Side-chain substitutions in a minibinder for Alt a 1

Our target is Alt a 1, the major allergen of the fungus Alternaria alternata: APLESRQDTASCPVTTEGDYVWKISEFYGRKPEGTYYNSLGFNIKATNGGTLDFTCSAQADKLEDHKWYSCGENSFMDFSFDSDRSGLLLKQKVSDDITYVATATLPNYCRAGGNGPKDFVCQGVADAYITLVTLPKSS

Our starting design is a minibinder of 70 residues: GNFSEEEKEDIYEPVLVYVFVKGKKEGREFTREELEKRAKKIHKLALEEGIDKNKSLLDLIKKFNRRLDQ

Predicted structure:
Amino acid sequence: APLESRQDTASCPVTTEGDYVWKISEFYGRKPEGTYYNSLGFNIKATNGGTLDFTCSAQADKLEDHKWYSCGENSFMDFSFDSDRSGLLLKQKVSDDITYVATATLPNYCRAGGNGPKDFVCQGVADAYITLVTLPKSS
Amino acid sequence: GNFSEEEKEDIYEPVLVYVFVKGKKEGREFTREELEKRAKKIHKLALEEGIDKNKSLLDLIKKFNRRLDQ
Repeated sequence: APLESRQDTASCPVTTEGDYVWKISEFYGRKPEGTYYNSLGFNIKATNGGTLDFTCSAQADKLEDHKWYSCGENSFMDFSFDSDRSGLLLKQKVSDDITYVATATLPNYCRAGGNGPKDFVCQGVADAYITLVTLPKSS
Repeated sequence: GNFSEEEKEDIYEPVLVYVFVKGKKEGREFTREELEKRAKKIHKLALEEGIDKNKSLLDLIKKFNRRLDQ
């Protein structure tokens, strides 16, 4: 039953602190034609007092929903974004056997970007918190 | 609308990850085989229904994940 899986409350989805809880903040995106993003970014920061603190971003003529993009300098971290629901998926493959994953919604607000009537810039309106969990090992 | 052949393959892992993380939040334990079986079913259903201006892939994943729980 669910009680067995929740002996450790440090991993609760609403938890804002923990060894595997990360804060996502400073979401930014640009929709040059009002639909798809050509630029996305956000920060990830540890909540456990550790030093993890980096920017995850991607740029392309058209960023595709449902695809994995690298977070750049953190070569082990990838993200996928659902632009209509602002849904983030994170994947961190740390070894052949260990992949951490998480999901979050990144609340944001979009306003005119100034480069034409369909150009929009979107900015985060609240921090999001994710709890990383280990994906079952692929055989 | 319709997914290209490349998009059909590309969306499988996002489906799998979403299903796993949501299940984990609900206290569900998956073996890899159980996870893949469920994700493949949801992936197929999402491809058959397709996306449009009123629903995204995430909407379809949530819908079918809930349906399989009933």

The site spans strands and loops of the target. The binder's first helix lies across target residues H66, W68, L89, K91 and V101 to T103. Its second helix meets the target loop around P136, and the start of its third sits by target D82 and R85. Every structure and every effect on binding here is a computed prediction, plausible but unmeasured. We compare each variant with the best design so far, which we call the current lead.

Trial 1 sets I11→A + K25→I + G27→T against the starting design, and the prediction is far worse. Beforehand, binder I11 rests against target H66, binder K25 grazes target T103, and G27, in a binder loop, has no lasting contact. The variant cannot be placed on the target with confidence, so we have no new contacts to read. Lost packing or a less flexible loop could be responsible, but we cannot separate the three substitutions. We keep the starting design.

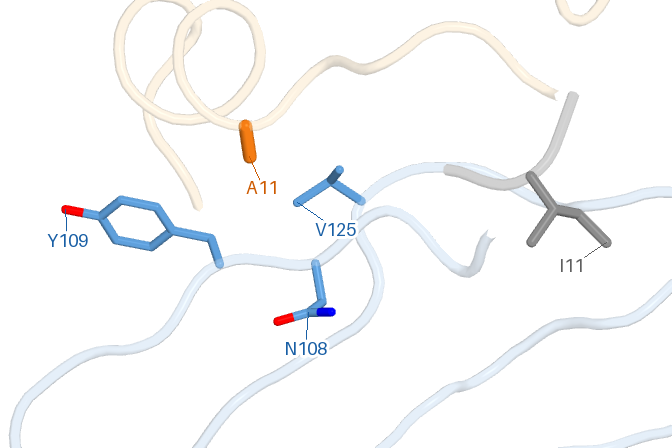
I11→A, with the old binder laid onto the new pose, shows the old side chain in gray, the new one in orange, and target N108, Y109 and V125 in blue. Here and below, any dashes link polar atoms that lie close in one sampled model; only those that persist from model to model count as bonds in the text.

In trial 2, with F20→Y + F30→Y + K62→D, the predicted interaction with the target benefits. On the first helix, Y20 keeps the phenylalanine's packing against target V101 and V133 to P136, and adds a hydrogen bond to the backbone of target T134. Binder loop residue 30 only brushes target P136, before and after. On the third helix, a lysine with no stable partner gives way to an aspartate that forms a salt bridge with target R85. Binder Y18, K25 and L57 also gain hydrogen bonds. Positions 20 and 62 look like the useful changes, though neither is tested alone. All three substitutions are carried forward.

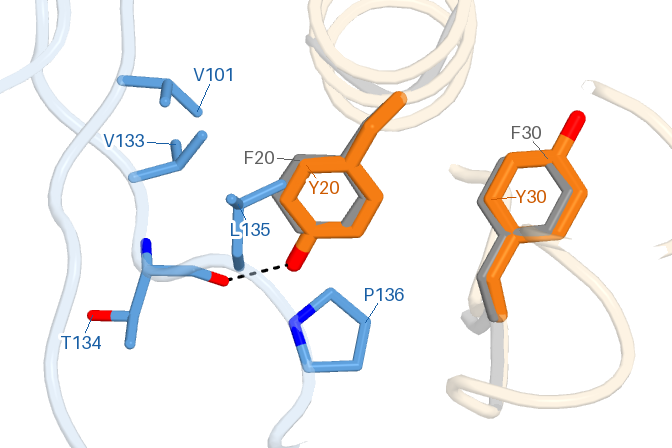
F20→Y and F30→Y are shown with target V101, V133, T134, L135 and P136.

If we make K25→R, as in trial 3, the current lead is expected to be roughly matched as a binder. From this spot on the first helix, both side chains hydrogen-bond to the backbone of target T103. The arginine variant adds contacts with target S11, but also has binder K24 near the similarly charged target R6. These effects may cancel, and K25 stays.

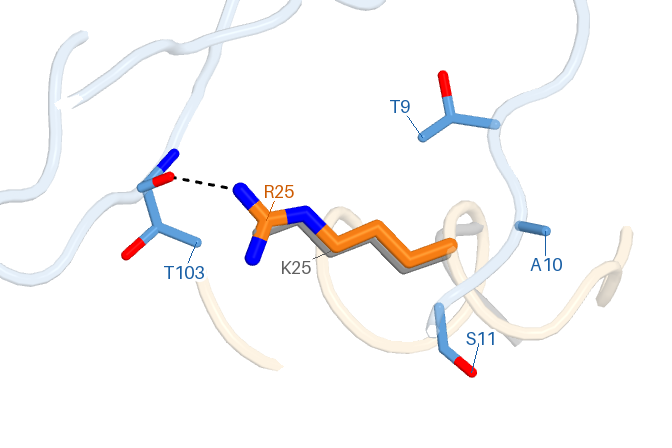
K25→R is shown with target T9, A10, S11 and T103.

Trial 4, D10→Q versus the current lead, is predicted to be better. The aspartate, on the first helix, hardly reaches target H66, whereas the glutamine hydrogen-bonds to target E64 and lies against target K67. A neutral side chain is plausibly a better neighbor for that glutamate than another negative charge. We carry Q10 forward.

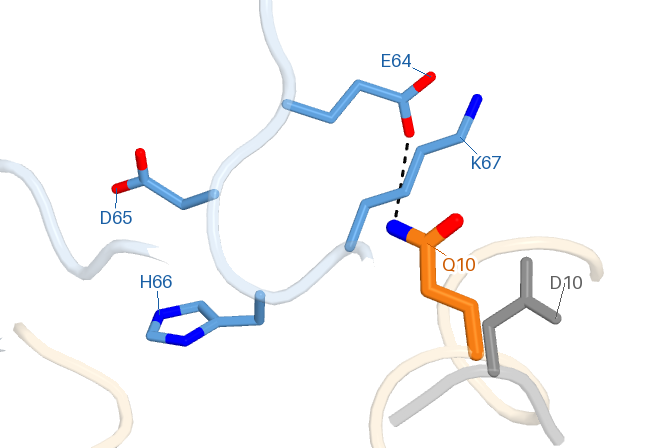
D10→Q is shown with target E64, D65, H66 and K67.

In trial 5, with T31→Y, the modelled interaction suffers. This binder loop residue goes from a marginal touch on target P136 to no consistent contact. Elsewhere, binder Q10 loses its packing on target K67, while new packing appears at target H66 and D84. The contacts do not clearly explain the decline. We keep T31.

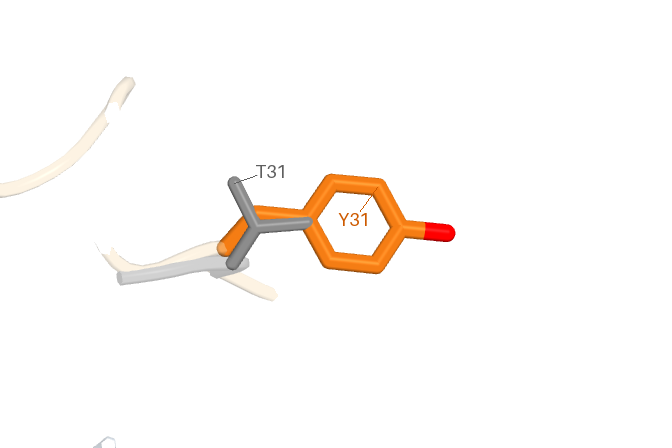
T31→Y is shown with no target residue close enough to be drawn.

If we make E13→V + Y20→W + R32→L, as in trial 6, the current lead is expected to remain by far the better binder. V13 still touches target W68, but gives up the glutamate's hydrogen bond to it and the salt bridge with target K91. W20 keeps the bond to the backbone of target T134 but loses target V133. On the second helix, L32 loses the arginine's hydrogen bond to the backbone of target P136 and its packing on target K137. Replacing two charged side chains with hydrocarbon is a likely cost, although the larger ring may share the blame. None is kept.

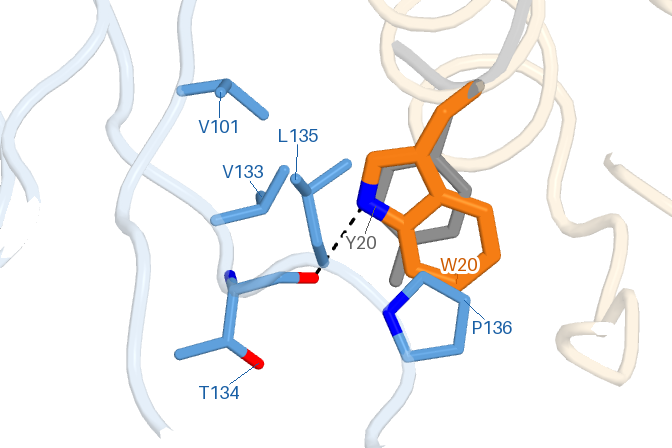
Y20→W is shown with target V101, V133, T134, L135 and P136.

Trial 7, D59→E against the current lead, is computed to be worse. Either acid, on the third helix, forms a salt bridge with target R85. With glutamate, however, that arginine loses three other binder contacts: the hydrogen bond from Y18, the packing from L58 and the salt bridge from D62. One extra methylene seems enough to disturb the arrangement around it, so D59 stays.

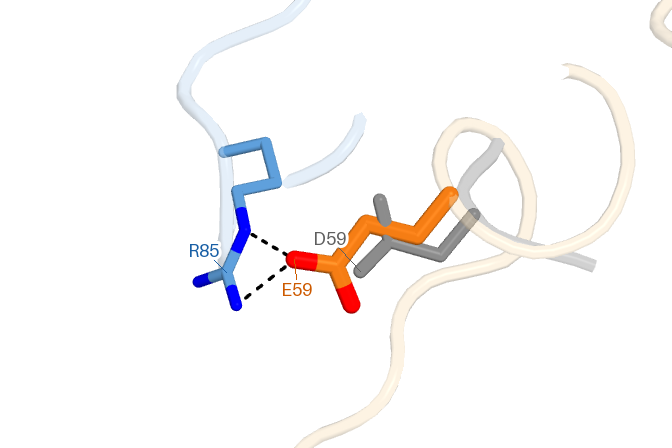
D59→E is shown with target R85.

In trial 8, with Q10→H, the predicted interaction is essentially unaffected. Histidine lies against target E64 and K67 without the glutamine's hydrogen bond, while binder E6 gains both an attraction to target K67 and a repulsion from target E64. That hydrogen bond therefore appears dispensable. We keep Q10.

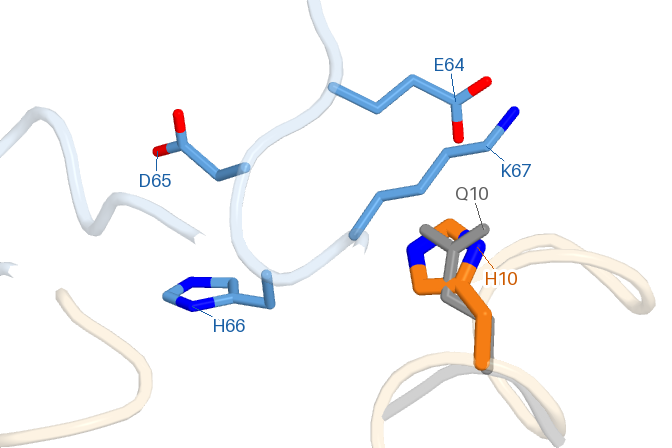
Q10→H is shown with target E64, D65, H66 and K67.

If Q10→W goes ahead, as in trial 9, the variant is expected to bind about as well as the current lead. The large ring covers target E64, H66 and K67, and the residue hydrogen-bonds to the backbone of target D65. Meanwhile, binder Y18, L57 and L58 lose contacts at target D82 and R85, so a local gain may be offset across the interface. Again Q10 stays.

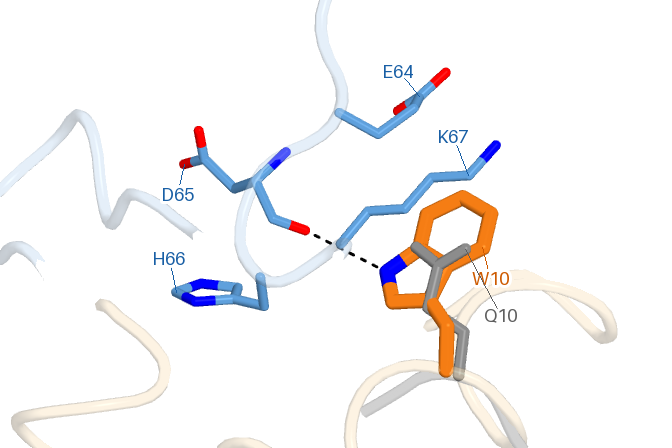
Q10→W is shown with target E64, D65, H66 and K67.

Trial 10, V17→I versus the current lead, is predicted to be about equivalent. In this lead the valine, midway along the first helix, touches only target V101. Isoleucine also reaches target W68, L89 and K91. There seems to be room for the extra carbon, but the added contacts bring no evident advantage, and we keep V17.

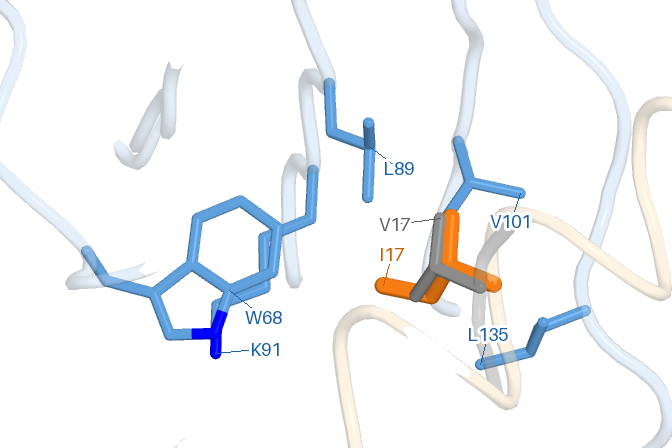
V17→I is shown with target W68, L89, K91, V101 and L135.

In trial 11, with P14→M, the computed interaction benefits. Proline sits against target H66 and W68. Methionine keeps both and extends to target K67, S80 and L89. Nearby, binder Q10 shifts from target K67 to target W68, gaining hydrogen bonds there as binder E13 loses one. The long, flexible, nonpolar side chain probably fills this patch more completely, and removing a proline from within the first helix may also help. M14 joins the current lead.

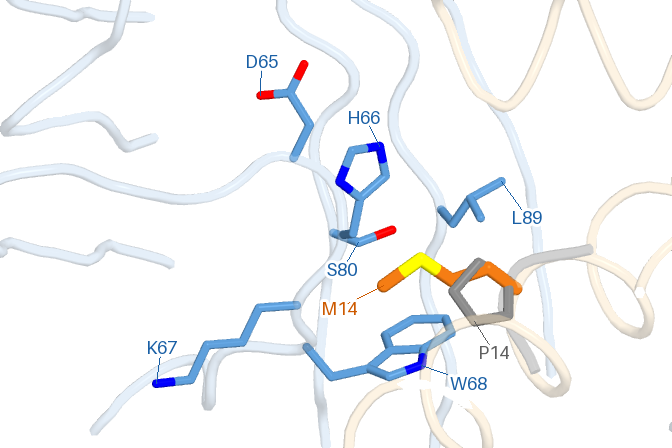
P14→M is shown with target D65, H66, K67, W68, S80 and L89.

If we make M14→E + T31→L + D62→W, as in trial 12, the current lead is predicted to be much the better binder. E14 hydrogen-bonds to target H66 and S80 but no longer packs against target K67 or W68. L31, like the threonine, just skims target P136. W62 gives up the salt bridge with target R85 and finds no stable contact in return. A charge in a largely nonpolar patch and a lost ion pair are both plausible costs, though we cannot apportion them. The current lead is unchanged.

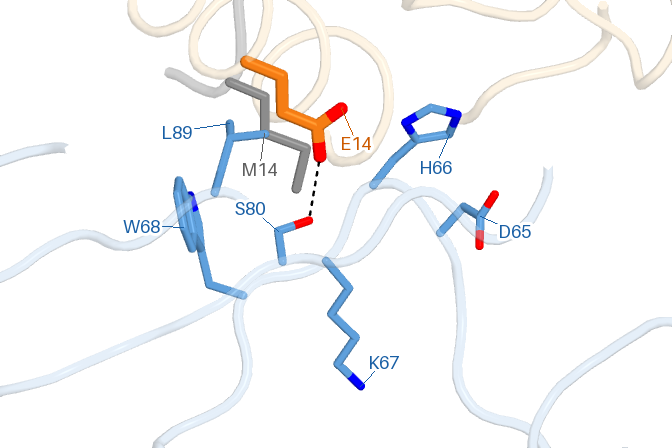
M14→E is shown with target D65, H66, K67, W68, S80 and L89.

Trial 13, T31→I against the current lead, comes out about level in the prediction. Both side chains make only glancing contact with target P136, so this swap probably has little to offer the interface. Binder L58 loses a backbone hydrogen bond to target R85 at no clear cost. T31 stays.

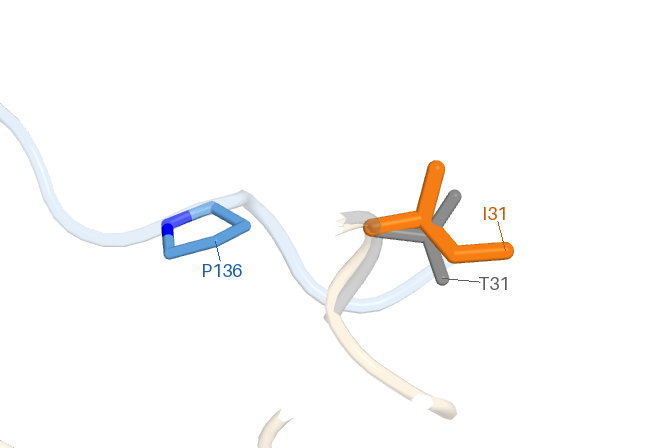
T31→I is shown with target P136.

In trial 14, with Q10→D, the modelled interaction is largely unaffected. Aspartate keeps the packing on target W68 and the hydrogen bond from its own backbone, but loses the bond to the W68 backbone. Binder K25 gains a bond to the backbone of target T103. Notice that this reverses the substitution that helps in trial 4. With M14 present, position 10 engages target W68 instead of target E64, which may be why a negative charge now matters less. We retain Q10.

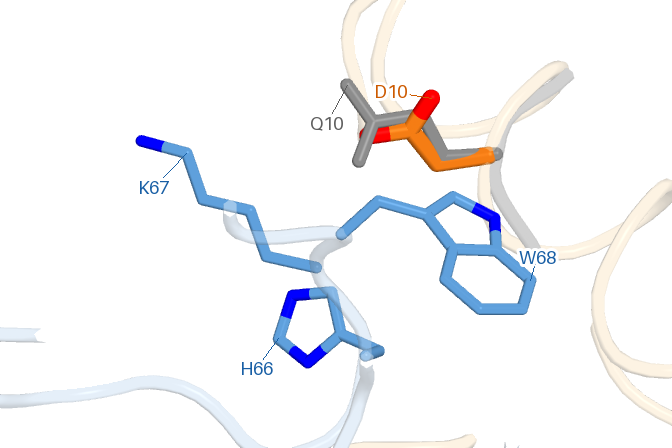
Q10→D is shown with target H66, K67 and W68.

The best design overall is thus the one from trial 11, carrying D10→Q + P14→M + F20→Y + F30→Y + K62→D. It is predicted to bind far better than the starting design, and its interface is modelled with confidence.

Here is its sequence: GNFSEEEKEQIYEMVLVYVYVKGKKEGREYTREELEKRAKKIHKLALEEGIDKNKSLLDLIDKFNRRLDQ

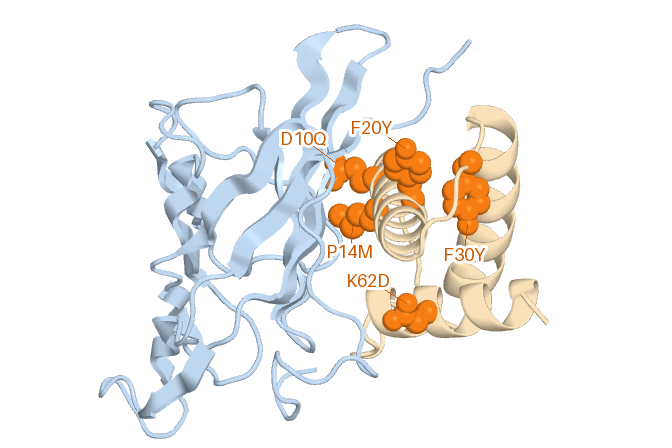
The whole final complex shows the target in pale blue, the binder in pale orange, and the side chains that differ from the start as orange spheres.

So what does Alt a 1 want from a binder? Along the first helix, the predictions favor a long nonpolar side chain, here methionine, at position 14, reaching across target H66, W68 and L89. Valine or isoleucine serves at position 17. Position 10 is permissive: glutamine, histidine and tryptophan fare alike beside target E64, and aspartate matches glutamine once M14 is present.

Around target R85, the predictions favor a closely fitted group of binder residues, with aspartates at 59 and 62 supported by Y18 and L58. At the target loop around P136, the favored design uses binder Y20 and R32 to combine packing with hydrogen bonds to the target backbone, and it pairs binder E13 with target K91. The evidence for positions 13, 20, 32 and 62 is less direct, because they change only in combinations.

The predictions argue against lengthening D59 to glutamate or putting tyrosine at position 31. More tentatively, they argue against a charge at position 14, against trading the salt bridges for hydrophobic side chains, and against trimming I11 while altering K25 and G27. They give no reward for extra contacts alone, so judge each substitution also by what happens to the contacts around it.